The target is a ribosomal subunit interface protein from the Parcubacteria group: MHISIKAQKYQLTPLTEALLEEKLAAPLRLLGEDSERALLEIEIENAPPEGRSSEPCRLVARLIVNGDVFRAEAVKPTPESAADKVRSELEAEIRHSRGRAHKLWKRGRAAVKDMLRFGR

The starting design is a 67-residue minibinder: MVERAAELVYLFKRGRLTAAERAELDRIFADWLRRAGPDLPDDDRGLPPEQAQMRAVFRTYQRYRAQ

Modelled complex:
């Protein structure tokens, strides 16, 4: 698994970087073995030290695995709150995607075969 | 202390951690685990901010070690 962080306007401290990675790695638990091949791309803007807080933090994360892309974005007062929101949204997207695939499997094996033939 | 641990983990994930720095990081985590005890809850509710931060840094380190 590979995690990439790009910060704009302000450099991340090593501590903030570690905190973001830990929070945003949590959705990988839903991927099982696929997590080994996952790429997590994080872009964060406006993560200042405490200074002027009139500019909120924007965090975008993209989780790329097996040709699927799960994306979430949040604008929050702090990097931690933004990461919490993005984590929650990524987990929801992964669960939704897995529920859809599971439902198709249960309802029709022929439909699954057709999907694979056209697909991935 | 948490800031230093995070800096050393940062170097570790980039393949730039020296043997001396590795020993320092291991001491930091060993000391933290001894003082904090093994019974930290899974959520951050009620944890002092520094303890929650150190746990996150430690979990990040463990993830990179497992790769």
């Amino acid at each position: 698994m590979h995690i990439s962080i790009k910060a704009q306007k302000y450099q991340l401290t090593p501590l903030t970087e570690a905190l973001l990675e830990e929070k945003l790695a949590a959705p990988l638990r839903l991927l099982g073995e696929d997590s080994e091949r996952a790429l997590l791309e994080i872009e964060i803007e406006n993560a200042p030290p405490e200074g002027r807080s009139s500019e909120p933090c924007r965090l975008v994360a993209r989780l790329i695995v097996n040709g699927d892309v799960f994306r979430a974005e949040a604008v929050k007062p702090t990097p931690e709150s933004a990461a919490d929101k993005v984590r929650s949204e990524l987990e929801a997207e992964i669960r939704h995607s897995r529920g859809r695939a599971h439902k198709l499997w249960k309802r029709g094996r022929a439909a699954v075969k057709d999907m694979l033939r056209f697909g991935r | 202390m948490v800031e230093r641990a995070a800096e050393l983990v940062y170097l570790f994930k980039r393949g730039r951690l020296t043997a001396a720095e590795r020993a320092e990081l291991d001491r930091i985590f060993a000391d933290w685990l001894r003082r904090a005890g093994p019974d930290l809850p899974d959520d951050d509710r009620g944890l002092p901010p520094e303890q929650a931060q150190m746990r996150a840094v430690f979990r990040t380190y463990q993830r990179y070690r497992a790769q």

The site is a helical surface where the target's nonpolar P14, L15, A18 and L19 lie beside its acidic E17, E21 and E22. The binder's first helix sets V2, A6 and Y10 against the P14 and L15 end, with K13 and R14 forming salt bridges nearby. Its third helix runs along target L19, E21 and E22. All structures and binding outcomes here come from computation rather than measurement.

## Candidate 1: Q53R

The binder's Q53, in helix 3, rests against target L15 and L19. The Q53R variant's engagement with the target is predicted to intensify. Arginine keeps both leucine contacts and adds a salt bridge to target E80, probably because its long stem can cover nonpolar surface while its charged tip reaches the acid. The edit is carried forward.

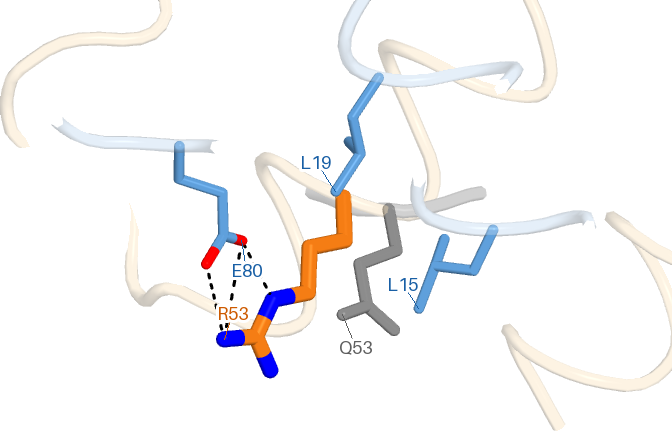
Q53R with the old side chain in gray, the new one in orange, and target L15, L19 and E80 in blue. The close-ups each come from a single predicted structure, whose polar contacts are dashed; the text counts only contacts that most of the models share.

## Candidate 2: L33R+R59H+T60A

Binder L33, in helix 2, has no lasting target contact. In helix 3, R59 leans on target E22, and T60 hydrogen-bonds to the backbone of target A18. With these edits adopted, the target is expected to be held more tightly.

H59 adds a hydrogen bond to E22, A60 only grazes the target, and R33 stays clear. The binder's loop residue D44 gains a salt bridge to target R87 while approaching the like-charged D84, and helix 1 loses some contacts with target E17 and E21. Smaller side chains may let the binder settle differently, though no single edit can take the credit. All three are kept.

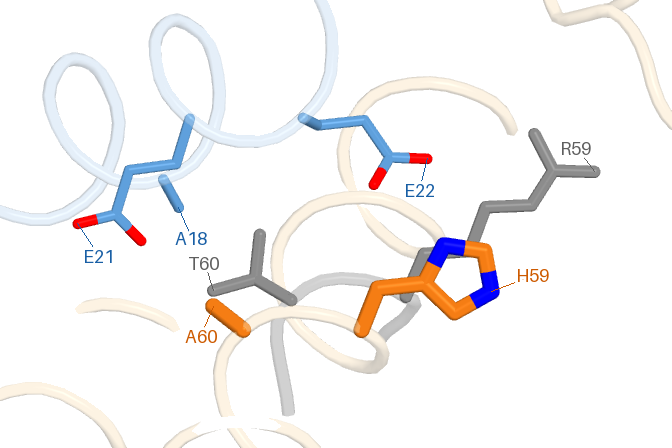
T60A and R59H with target A18, E21 and E22.

## Candidate 3: A56L+H59R

In helix 3, A56 nestles against target L19 and E22, and H59 hydrogen-bonds to E22. The prediction labels this pair affinity-reducing. L56 reaches target K23, R59 lies near the like-charged target R29, and binder D44 loses its salt bridges. Crowding, repulsion or both could be responsible.

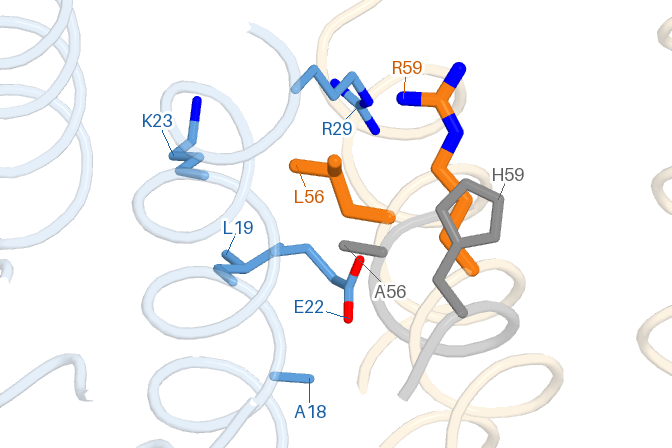
A56L and H59R with target L19, E22, K23 and R29.

## Candidate 4: R55H+Y64F

Also in helix 3, R55 brushes target E22, while Y64 hydrogen-bonds to target E21. The binder bearing both edits is predicted to stick worse than the best design so far. Neither new residue keeps a steady contact. Phenylalanine lacks tyrosine's hydroxyl, a plausible cost, although R55H may contribute.

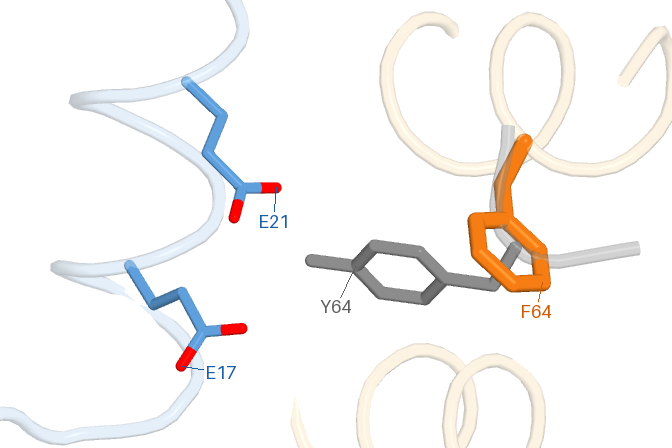
Y64F with target E17 and E21.

## Candidate 5: A6S+R53M

Binder A6 sits on target P14 and L15, and R53 spans target L15, L19 and E80. This variant's modelled grip is far looser than before, and it has no reliable placement. Methionine cannot form the salt bridge, and serine brings a polar group to a nonpolar patch, so either could hurt.

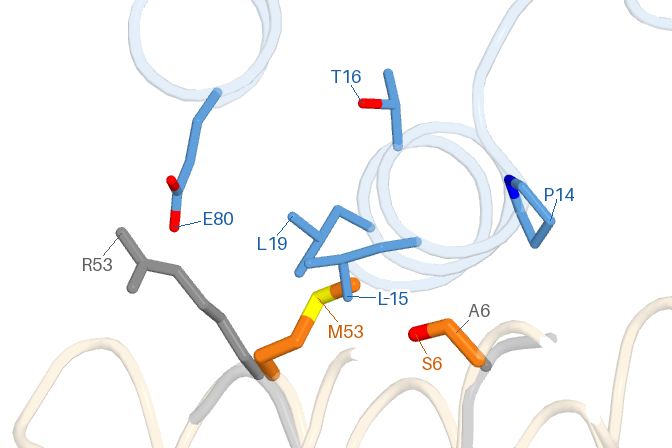
R53M and A6S laid onto the earlier design's pose, with target P14, L15, L19 and E80.

## Candidate 6: R55K+A56H

Binder R55 only skims target E22, whereas A56 fits against L19 and E22. Predicted engagement fades sharply. K55 makes no steady contact, H56 extends to target K23, and the links from binder H59 to target E22 and binder D44 to target R87 disappear. The bulky ring may push the helix out of position.

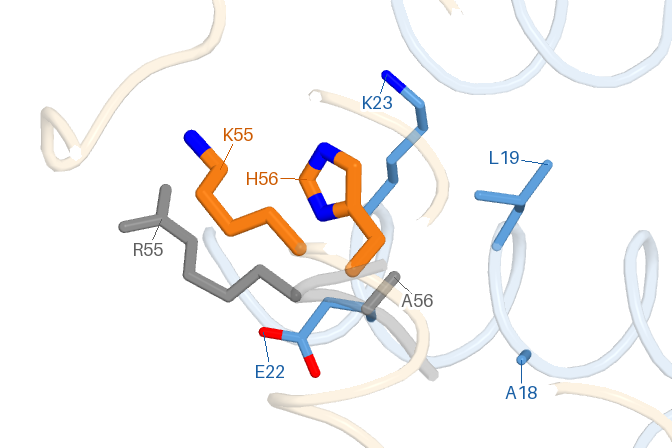
A56H and R55K with target A18, L19, E22 and K23.

## Candidate 7: A56L

This time only the alanine facing target L19 and E22 changes. Should A56L be adopted, the target is expected to be held much more weakly. No dependable binding arrangement emerges, which suggests that leucine is too large here, however well it might suit a nonpolar neighbor.

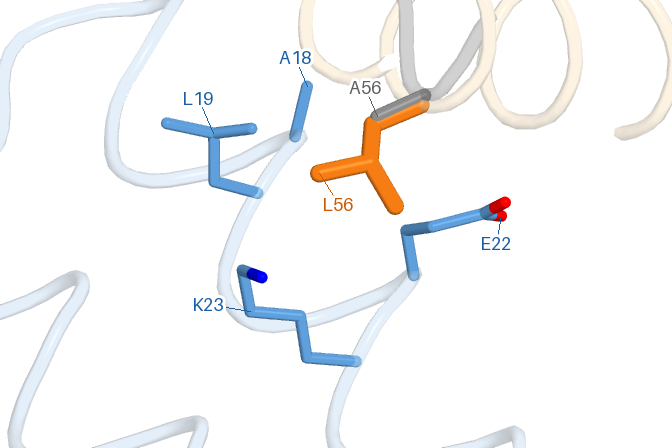
A56L laid onto the earlier design's pose, with target A18, L19, E22 and K23.

## Candidate 8: D42S+A56G+Y64R

The binder's loop residue D42 makes a backbone hydrogen bond with target R29, A56 touches target L19 and E22, and Y64 bonds to target E21. The set is computed to be strongly affinity-reducing, and the binder's position becomes uncertain. Glycine may remove packing and destabilize the helix, but the three effects cannot be separated.

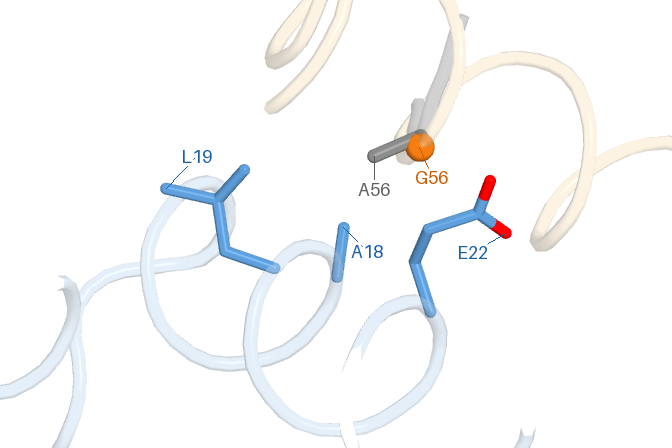
A56G laid onto the earlier design's pose, with target A18, L19 and E22.

## Candidate 9: R53Q+H59R

These edits restore two starting residues, replacing the binder's partners for target E80 and E22. This binder is predicted to stick far worse than the best design so far. Q53 still touches target L15 and L19 but loses E80, while R59 pairs with E22 near the like-charged target R29. The missing E80 bridge probably matters, as candidate 1 suggests.

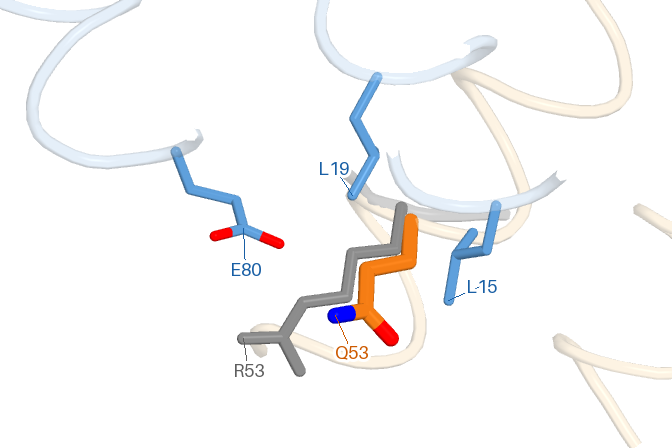
R53Q with target L15, L19 and E80.

## Candidate 10: E7D+R55S+Y64F

Binder E7, in helix 1, grazes target P14, R55 grazes target E22, and Y64 bonds to target E21. The predicted grip is looser than before. The binder docks differently, with D7 bridging to target R62 and R71, F64 against target D68, and S55 out of contact. These new contacts apparently do not make up for the old arrangement.

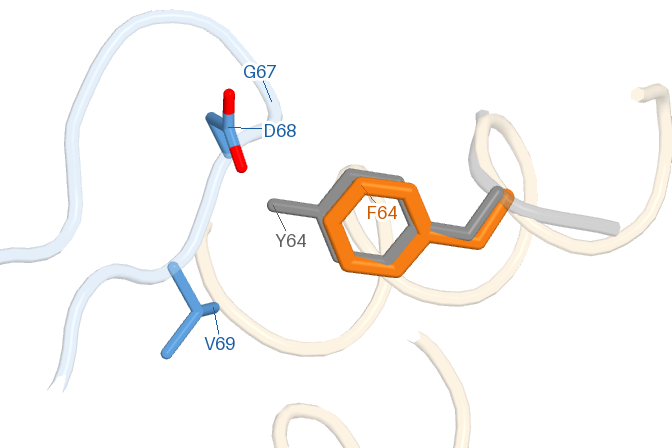
Y64F with the old binder laid onto the new pose, beside target G67, D68 and V69.

## Candidate 11: R53L

Binder R53 covers target L15 and L19 and pairs with E80. With leucine there, computed engagement falls steeply, and no convincing pose remains. Nonpolar character alone seems insufficient without arginine's reach and charge.

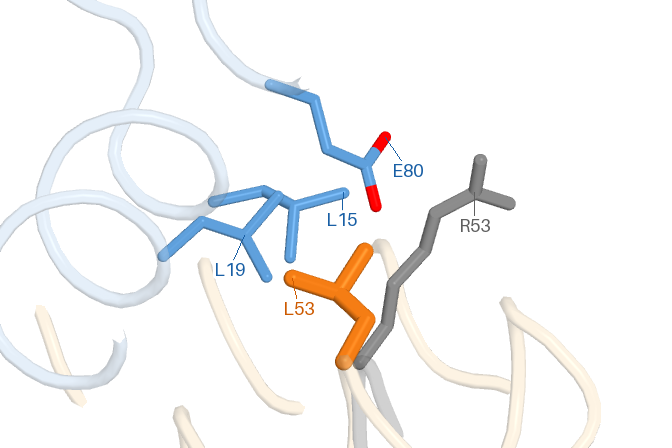
R53L laid onto the earlier design's pose, with target L15, L19 and E80.

## Candidate 12: E7K+R45L+A56V

Binder E7 brushes target P14, the loop's R45 pairs with target E91 near R87, and A56 meets target L19 and E22. With these edits, the target is expected to be held much more weakly.

K7 still brushes P14, L45 loses contact, and V56 keeps alanine's partners, but binder R53 comes off target L19. The lost loop bridge and valine's branched shape, awkward in a helix, are both possible causes.

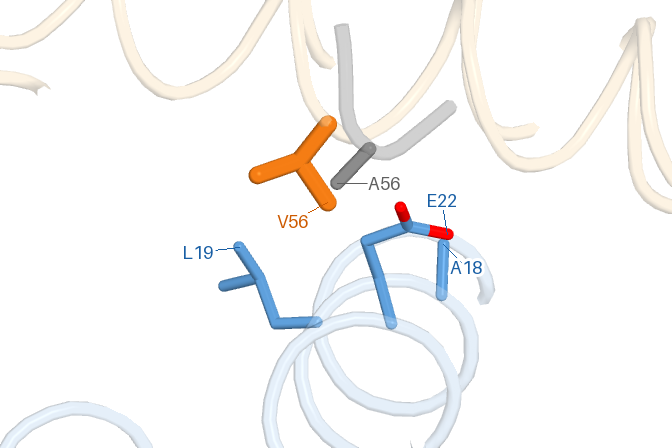
A56V with target A18, L19 and E22.

## Candidate 13: A6G+R45Y+A56S

Binder A6 lies on target P14 and L15, R45 bridges to target E91, and A56 contacts target L19 and E22. The prediction marks this trio as strongly affinity-reducing. There is no trustworthy pose to inspect, but altering two snug alanines and removing a charge may weaken several contacts at once.

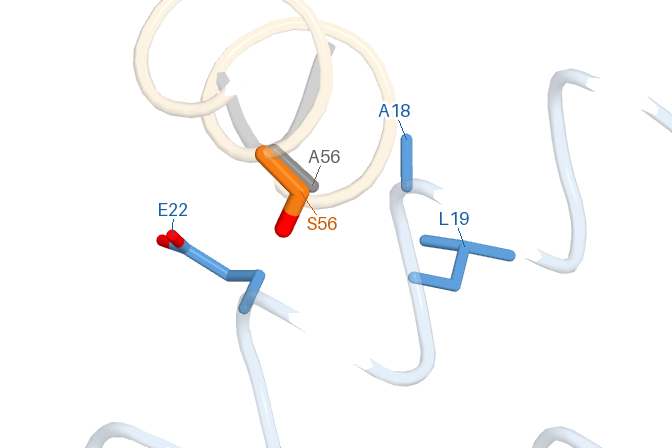
A56S laid onto the earlier design's pose, with target A18, L19 and E22.

## Candidate 14: L11K+G46N

Neither L11 in the binder's first helix nor G46 in its loop touches the target steadily. The binder bearing both edits is predicted to stick better than the best design so far. The new residues make no steady contact either, so contacts do not explain the gain. Both edits are carried forward.

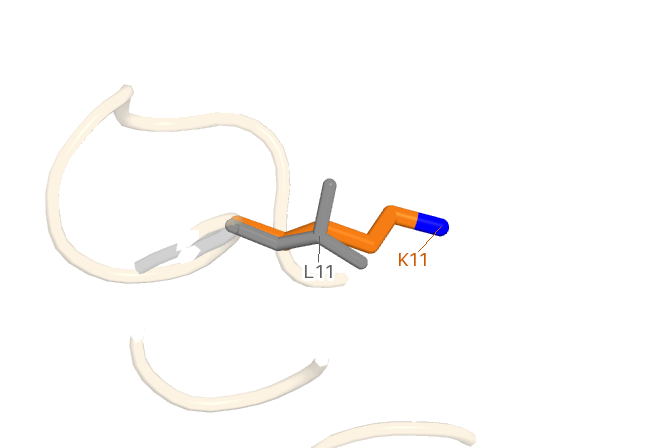
L11K, with no target residue close enough to be drawn.

## Candidate 15: A56L

In the updated design, A56 still sits against target L19 and E22. The leucine variant's modelled grip is looser than before. L56 adds target K23, but binder R53 loses target L15 and binder H59 loses its hydrogen bond to E22. Extra bulk appears to disturb the neighboring contacts.

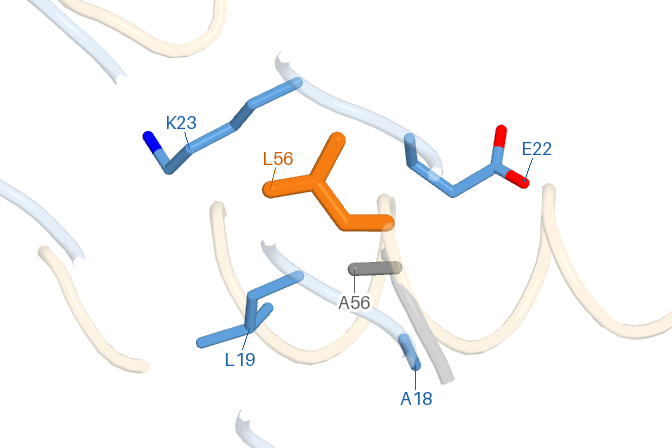
A56L with target A18, L19, E22 and K23.

## Candidate 16: R55L+H59R

Binder R55 lightly touches target E22, and H59 hydrogen-bonds to it. Engagement is predicted to remain about steady. L55 stays peripheral, while R59 forms a salt bridge with E22 that may replace the hydrogen bond. With no clear gain, the edits are not kept.

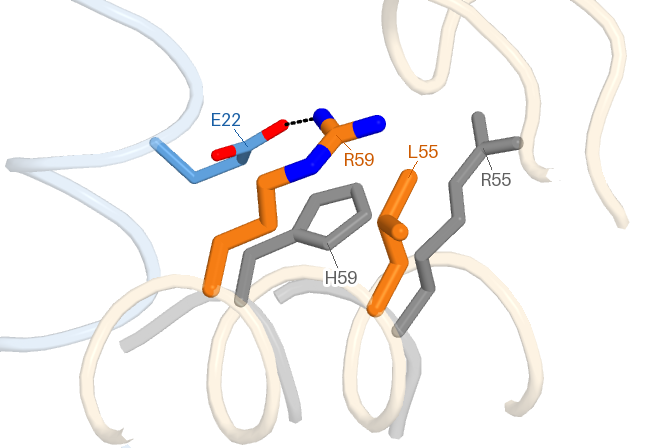
H59R and R55L with target E22.

## Candidate 17: R53T

Threonine replaces the arginine that stretches across target L15 and L19 to E80. Should R53T be adopted, the predicted hold on the target is far weaker. The binder cannot be placed reliably, probably because this short, neutral side chain cannot serve both the leucines and the acid.

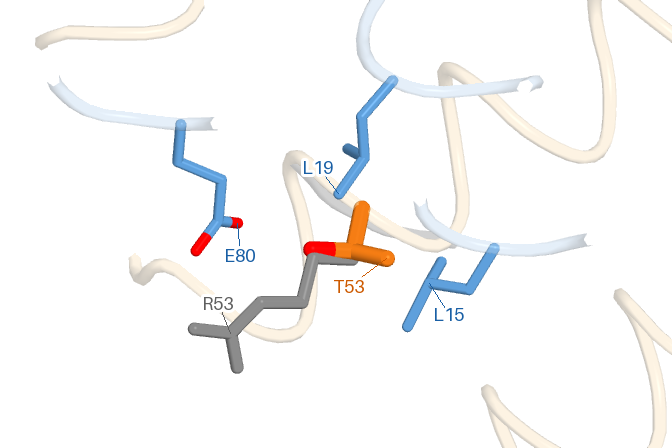
R53T laid onto the earlier design's pose, with target L15, L19 and E80.

## Candidate 18: R53E

This edit reverses the charge of the binder residue that touches target L15, L19 and E80. It is computed to be strongly affinity-reducing, with no well-defined pose. Glutamate would likely turn attraction to E80 into repulsion.

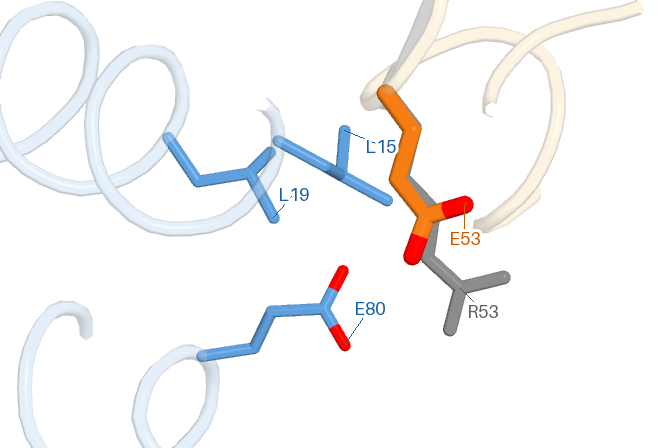
R53E laid onto the earlier design's pose, with target L15, L19 and E80.

## What this target wants

The best design overall is candidate 14, which carries L11K+L33R+G46N+Q53R+R59H+T60A and is predicted to bind far better than the start, with a confidently modelled interface: MVERAAELVYKFKRGRLTAAERAELDRIFADWRRRAGPDLPDDDRNLPPEQARMRAVFHAYQRYRAQ

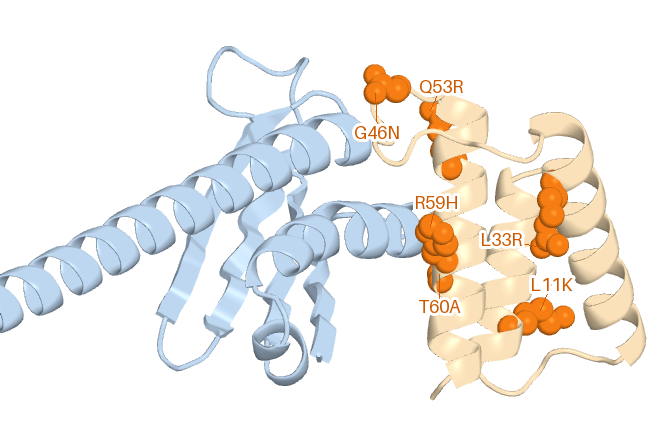
The final complex, with the target in pale blue, the binder in pale orange, and side chains that differ from the start as orange spheres.

The predictions most clearly favor arginine at binder position 53, covering target L15 and L19 while pairing with E80, and alanine at 56, fitted against target L19 and E22. Around them, the favored design covers target P14 and L15 with V2, A6 and Y10. It meets the target's acids with positive or hydrogen-bonding side chains: K13 for E17, R63 and Y64 for E21, and H59 for E22, where arginine can be tolerated. The loop's D44 pairs with target K23 and R87.

The predictions argue against neutral or acidic replacements at binder position 53 and added bulk at 56. Glycine or serine at 6 or 56, removing R45 and losing the Y64 hydroxyl also look unfavorable, though that evidence comes only from combined edits.